# Reading the interface of a minibinder for the kinase-like protein notR'

A tryptophan on one of the target's strands is the landmark of this site, with a strand and a helix of the starting binder gathered around it. The target is the eukaryotic ATP-dependent kinase-like protein notR', and the binder is a 68-residue minibinder. All structures and outcomes here come from computer prediction, and none has been tested by experiment.

Target sequence: MDGYHLPRAQLAAMPDPATAIYRRGAEFTFDGEGFYRLVQRLRERLTAASPTVFAPSFDHAIKDPVPDDVAISPGSRVIILEGLYLSLNREPWSSAAALMDESWFVGVDREIARARLVKRHVTSGIVPDTAAAEHRILSTDFLNADDIVKNRLPVQEMVPGNWRELSQDRLD

Starting binder: MRKLRARARERLQKLAEDEGLEFLHDDNEDGEFNFNFVFRIDPEEWEKVRKRILEVFKESAEEEEEEQ

Here is the predicted structure of the unmutated complex.
């Protein structure tokens, strides 16, 4: 659901654009209402006249959504949606989640996530060093992660983010 | 987790192409996320598709172990 990022121009038009740009990836920087409308359309009863439904994609080179780039056929058997806030217990996400037939959540060990994010932020040049990376993570990435985990709706599957847990049996 | 998610996404995309599924992915590699499903097939057919999707995650995990 990358395509539901708010465009950079829209972030720049917010009351505090510096914060909106810094916090891109937070729930408020996504078009939740647009996502909810997509899901409503996907749940409409299919008829012989049902049209193709279009959704946006995300262009990673320009860092912005591309409208109507994904065609969803009325003949599709299953529609799989991947995203950060799809089970968030807050409107409009909670209304969209209520229309889903099944939801799976992929968790992540917080220390594994921190180590990966530190490396990525320094390597990408978004911050100059490890100390700056940790500060950014605590003030952005982990605020988003806490919001997601704390405010998650029930799901049918919990898929561990650590692949070793997927390959091992767990004792009850 | 990034390796597992990237492998699973690639395999899910291939499965979707082979089975007439639609996959609206998210290339954000950071943190927790969801896979949500809207299905238009009966529950028995969904259970078959569901098992194949879970096999993608299992295969992706096994492949990562092999590479270590």
């Amino acid at each position: 659901m990358d395509g539901y990022h708010l465009p950079r121009a829209q972030l720049a038009a917010m009351p505090d654009p510096a914060t909106a740009i810094y916090r891109r990836g937070a729930e408020f920087t996504f078009d939740g209402e647009g996502f909810y409308r997509l899901v409503q359309r996907l749940r409409e009863r299919l008829t012989a006249a049902s049209p193709t439904v279009f959704a946006p994609s995300f262009d990673h080179a320009i860092k912005d959504p591309v409208p109507d780039d994904v065609a969803i056929s009325p003949g599709s058997r299953v529609i799989i949606l991947e995203g950060l806030y799809l089970s968030l217990n807050r409107e409009p996400w909670s209304s969209a989640a209520a229309l889903m037939d099944e939801s799976w959540f992929v968790g992540v060990d917080r220390e594994i996530a921190r180590a990966r994010l530190v490396k990525r932020h320094v390597t990408s040049g978004i911050v100059p060093d490890t100390a700056a990376a940790e500060h950014r993570i605590l003030s952005t990435d982990f605020l988003n992660a806490d919001d997601i985990v704390k405010n998650r709706l029930p799901v049918q599957e919990m898929v561990p983010g650590n692949w070793r847990e997927l390959s091992q049996d767990r004792l009850d | 987790m990034r390796k597992l998610r990237a492998r699973a996404r690639e395999r899910l995309q291939k499965l979707a192409e082979d089975e007439g599924l639609e996959f609206l992915h998210d290339d954000n590699e950071d943190g927790e996320f969801n896979f949500n499903f809207v299905f238009r097939i009966d529950p028995e057919e969904w259970e078959k598709v569901r098992k194949r999707i879970l096999e993608v995650f299992k295969e992706s995990a096994e492949e990562e172990e092999e590479e270590q």

The binder's two strands pair with target strands, and its second helix lies against that tryptophan, W104. Each trial makes one substitution in the current lead, initially the starting binder, and is judged against that lead.

## Trial 1: F37V

Should F37V be considered a gain-of-binding variant?

Prediction: No, it is expected to lose binding. F37, on the binder's second strand, packs against target I80, E102 and W104. Valine keeps the backbone hydrogen bonds to target D101 and E102 but loses that packing, probably because it is too short. The lead keeps F37.

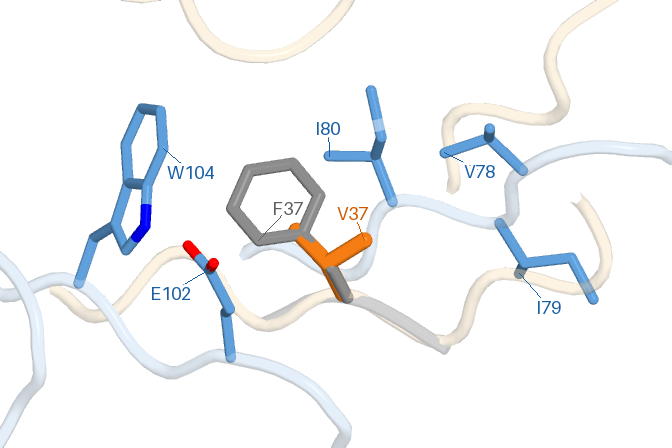
F37V beside target I80, E102 and W104, with the old side chain in gray, the new one in orange and target residues in blue. These views use one predicted model apiece and draw its polar contacts as dashes; some don't hold up in repeat predictions, and the text doesn't count them.

## Trial 2: L24M

Does L24M damage the interface between this binder and the target?

Prediction: No, modelled binding likely holds. On the binder's first strand, L24 rests against target V70, I72 and L81. Methionine trades V70 for target L38 and A55 and preserves the strand pairing. This hydrophobic patch seems to accept either side chain, and the lead is unchanged.

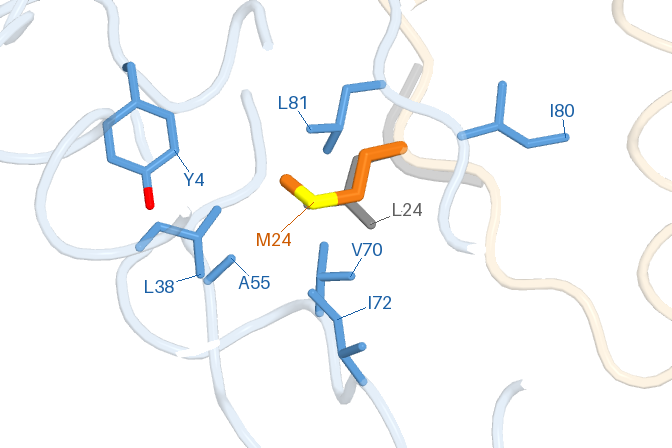
L24M among target L38, A55, V70, I72 and L81.

## Trial 3: I53F

If we make I53F, do we lose affinity?

Prediction: Yes, computed affinity falls. I53, in the binder's second helix, touches target W104, and phenylalanine reaches target I80 as well. Elsewhere, binder R5 loses its salt bridge to target E82. The larger ring may disturb the fit, though the contacts do not settle the cause. I53 stays.

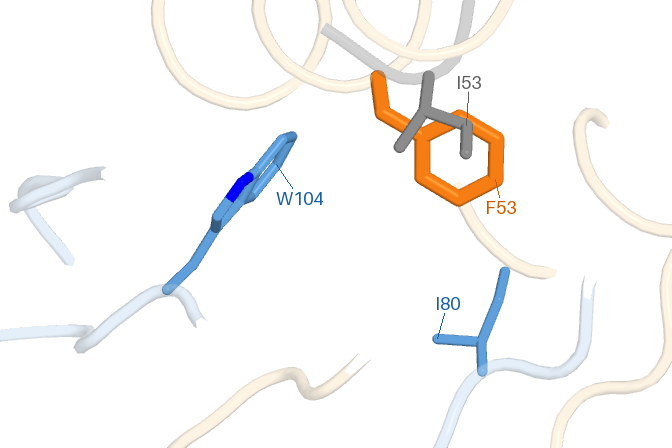
I53F with target I80 and W104.

## Trial 4: R2E

Is the R2E variant a weaker or stronger partner for the target?

Prediction: Apparently neither, in the model. R2, near the binder's N-terminus, has no stable target contact. Glutamate forms a salt bridge with target R120, but a pairing from a loose chain end may be worth little. The substitution is not kept.

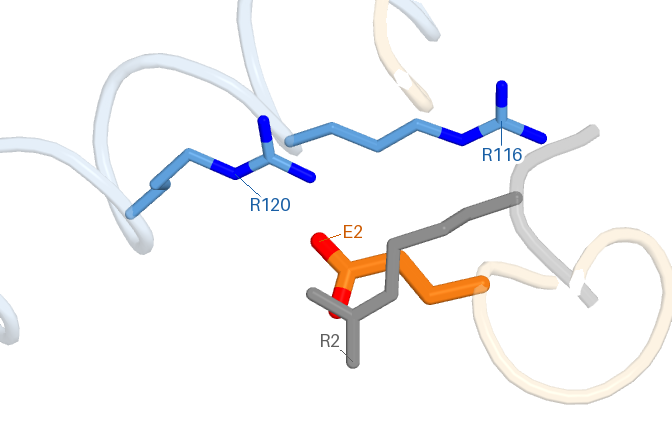
R2E with target R116 and R120.

## Trial 5: F37R

After F37R, does the binder hold the target more or less avidly?

Prediction: Far less avidly, the model suggests. No reliable bound arrangement emerges, so there are no new contacts to read. A flexible, charged side chain is plausibly a poor replacement for a ring lying against target I80 and W104. The lead stands.

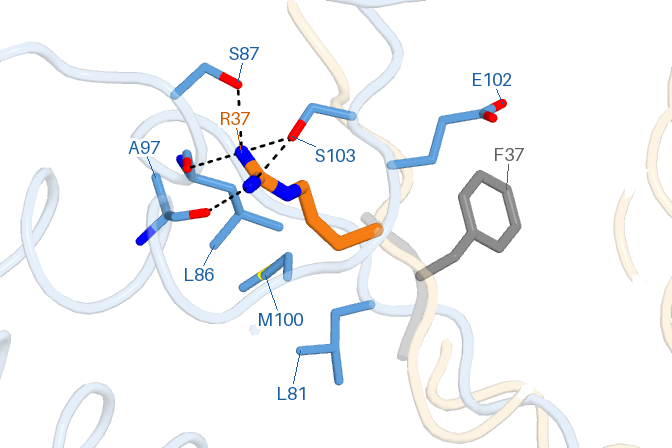
F37R with target L81, L86, M100, E102 and S103.

## Trial 6: E45L

Should E45L be considered a gain-of-binding variant?

Prediction: No, it is predicted to lose a great deal of binding. E45, in the binder's second helix, forms a salt bridge with target R77. Leucine only grazes that arginine, and the bridge from binder E19 to it also disappears. Leaving R77 without these acidic partners probably explains the cost. E45 is retained.

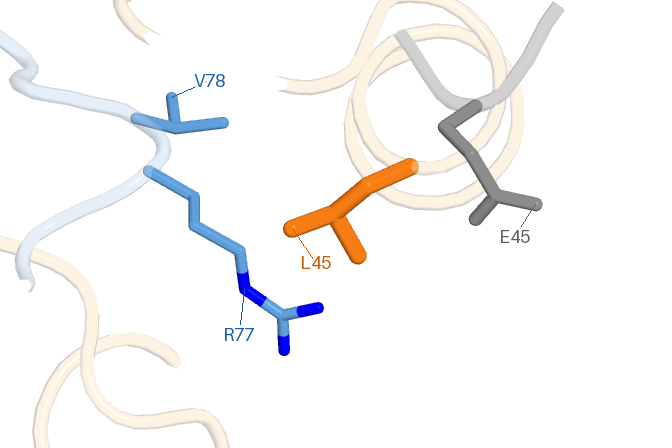
E45L near target R77 and V78.

## Trial 7: R50M

Would R50M harm the interface?

Prediction: Yes, modelled binding likely suffers badly. From the binder's second helix, R50 lies against target W104 and forms salt bridges with target E102 and E157. Methionine keeps the tryptophan contact but neither bridge, suggesting that the positive charge matters greatly here. The lead keeps R50.

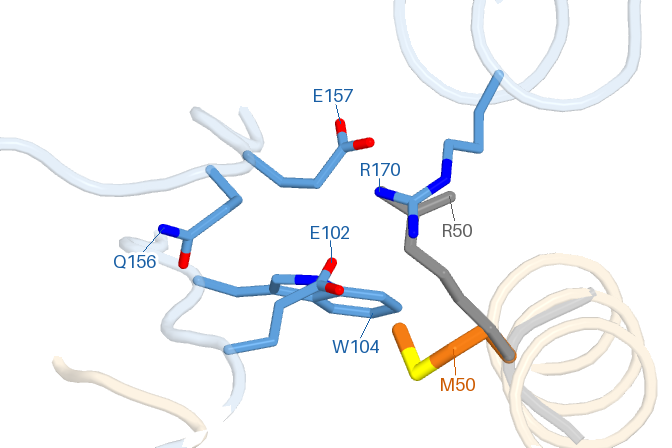
R50M with target E102, W104 and E157.

## Trial 8: E29I

If we make E29I, do we lose affinity?

Prediction: No, we gain predicted affinity. E29, in the loop between the binder's strands, pairs with target R120. Isoleucine gives up that salt bridge and settles against target E82, G83 and L84, while binder N28 gains a hydrogen bond to target D2. Nonpolar packing appears to be worth more here than the charge pair. E29I joins the current lead.

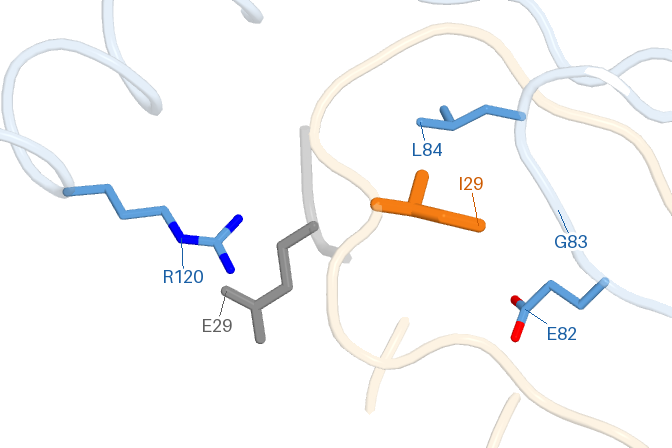
E29I with target E82, G83, L84 and R120.

## Trial 9: F37I

Is the F37I variant a weaker or stronger partner for the target?

Prediction: Weaker, the model indicates. Isoleucine preserves the strand's backbone bonds and, unlike valine, still packs against target E102 and W104. It misses target I80, however, which phenylalanine reaches. Hydrophobic character alone seems insufficient without the ring's size and shape, and F37 stays.

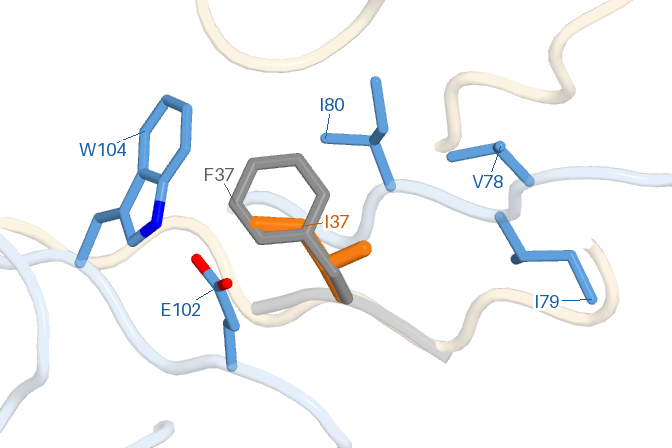
F37I beside target I80, E102 and W104.

## Trial 10: F23I

After F23I, does the binder hold the target more or less avidly?

Prediction: Apparently neither; computed binding looks unchanged. F23, on the binder's first strand, contacts target I80 and E82. Isoleucine keeps only I80, which suggests that this hydrophobic contact is enough and the ring is dispensable. The lead is unchanged.

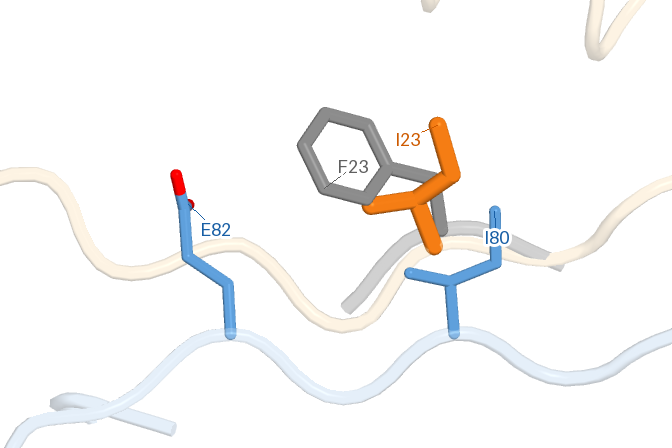
F23I with target I80 and E82.

## Trial 11: H25K

Should H25K be considered a gain-of-binding variant?

Prediction: No, the expected effect on binding is neutral. H25, just past the binder's first strand, makes a backbone hydrogen bond with target M1. Lysine merely brushes target M1, D2 and E82, forming no salt bridge with either acid. The position appears to contribute little, and H25 remains.

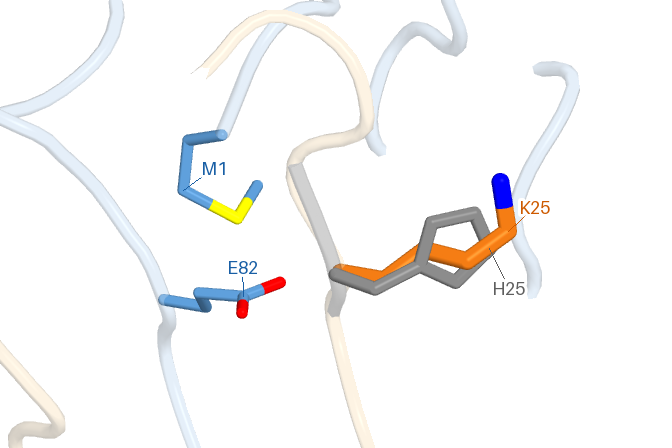
H25K near target M1 and E82.

## Trial 12: F39R

Does F39R damage the interface?

Prediction: No, binding likely holds in the model. F39 ends the binder's second strand, packing against target D101 and E102 and hydrogen-bonding to D101 through its backbone. Arginine keeps both D101 contacts, loses E102 and adds no salt bridge. The backbone may matter more than the side chain here. The substitution is not adopted.

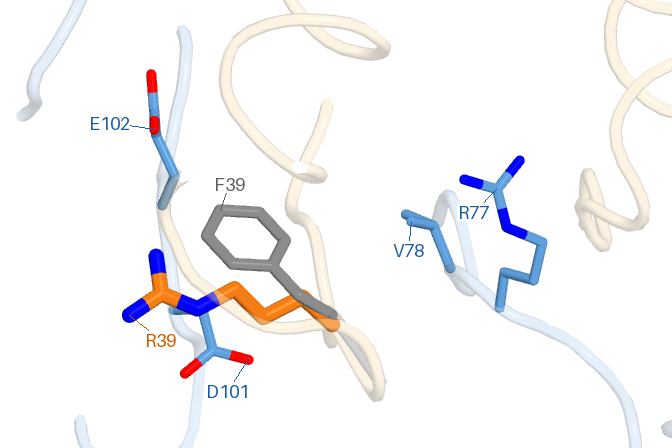
F39R with target R77, V78, D101 and E102.

## Trial 13: D30Y

If we make D30Y, do we lose affinity?

Prediction: No, computed affinity rises. Binder loop residue D30 contacts target L117 and forms a salt bridge with target R120. Tyrosine packs along R116, L117 and R120 of that target helix, hydrogen-bonding to R120 and, through its backbone, to R116. Its ring probably suits the leucine and the arginines' long stems, while still offering a polar group. Binder A6 and A8 also gain contact with target W163. D30Y joins E29I in the current lead.

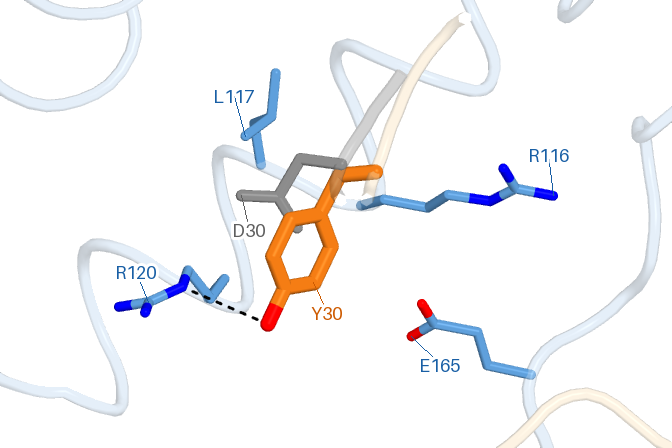
D30Y with target R116, L117 and R120.

## Trial 14: F37Q

Is the F37Q variant a weaker or stronger partner for the target?

Prediction: Much weaker, according to the model. As with arginine at this strand position, no dependable complex is predicted. Glutamine is uncharged, so the likely problem in both cases is a polar side chain replacing the ring against target I80 and W104. The lead keeps F37.

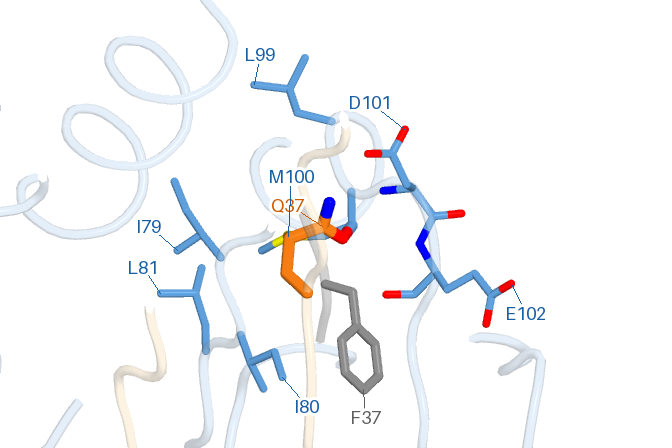
F37Q with target I80, L81, M100, D101 and E102.

## Trial 15: D26S

After D26S, does the binder hold the target more or less avidly?

Prediction: Less avidly, it seems from the model. Binder loop residue D26 packs against and hydrogen-bonds to target M1, D2 and E82, despite sharing a negative charge with nearby D2. Serine removes that repulsion and bonds to all three, but packs only against E82. Lost packing may contribute, though the contacts give no clear explanation. D26 stays.

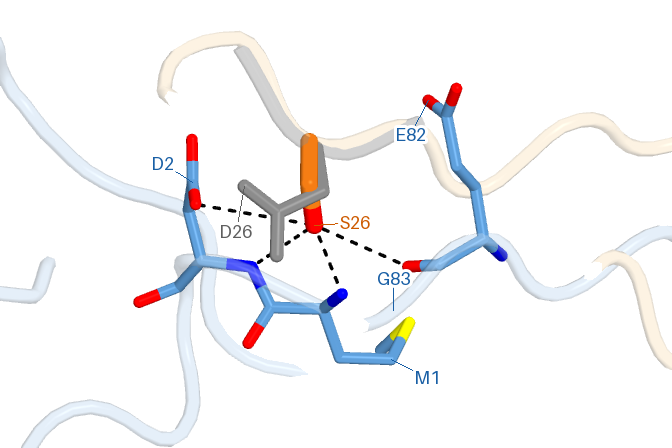
D26S with target M1, D2, E82 and G83.

## Trial 16: E32W

Should E32W be considered a gain-of-binding variant?

Prediction: No, a large loss of binding is predicted. E32, just before the binder's second strand, touches target F105 and V149 and forms a salt bridge with target R110. Tryptophan spreads onto target V108, A113, F142 and A145, but the bridge goes, as do binder Y30's hydrogen bonds to target R116 and R120. Its bulk may shift the loop at a cost the extra packing cannot repay. E32 is retained.

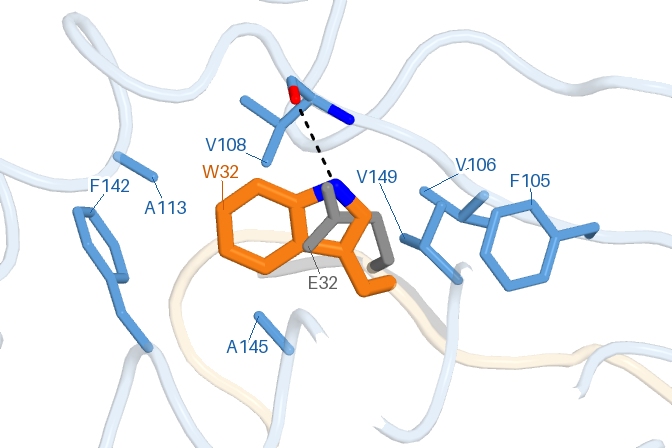
E32W among target F105, V108, A113, F142, A145 and V149.

## Trial 17: R40Y

Would R40Y harm the interface?

Prediction: Yes, modelled binding likely suffers. R40, just after the binder's second strand, hydrogen-bonds to the backbone of target L42, S73 and P74 and packs against target L46. Tyrosine packs against target R45 and I79 instead, and of those three bonds keeps only the one to L42. A single hydroxyl probably cannot replace arginine's several donors. The lead keeps R40.

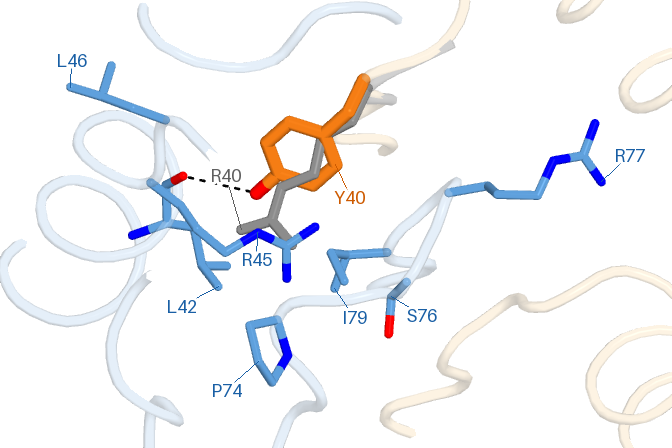
R40Y with target L42, R45, L46, P74 and I79.

## The resulting design

The best design carries E29I and D30Y. It is predicted to bind far better than the starting binder, and its interface is modelled with confidence.

Final binder: MRKLRARARERLQKLAEDEGLEFLHDDNIYGEFNFNFVFRIDPEEWEKVRKRILEVFKESAEEEEEEQ

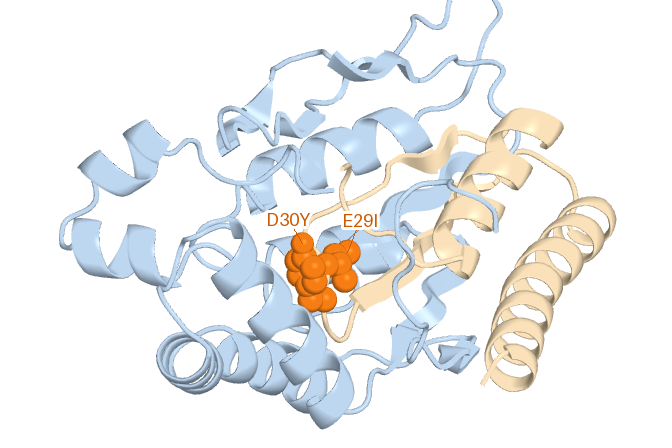
The whole final complex, with the target in pale blue, the binder in pale orange and the E29I and D30Y side chains as orange spheres.

## What this target wants from a binder

The predictions favor a framework of paired strands, with binder residues 22 to 24 and 33 to 39 bonded to the target's backbone. Binder position 37 does best with phenylalanine against target I80 and W104. Smaller hydrophobic residues fare worse there, and polar ones far worse.

Around that core, the predictions favor an acid at binder position 45 for target R77, arginine at 50 for target E102 and E157, and arginine at 40 for the target's backbone carbonyls. In the loop between the strands, they favor aspartate at 26, isoleucine at 29 against target L84, tyrosine at 30 along the helix bearing target R120, and glutamate at 32 near target R110.

Binder positions 2, 23, 24, 25 and 39 each tolerate the one alternative tried. The predictions argue against making 45 or 50 nonpolar and against adding aromatic bulk at 32 or 53, where touching more of the target accompanies weaker computed binding.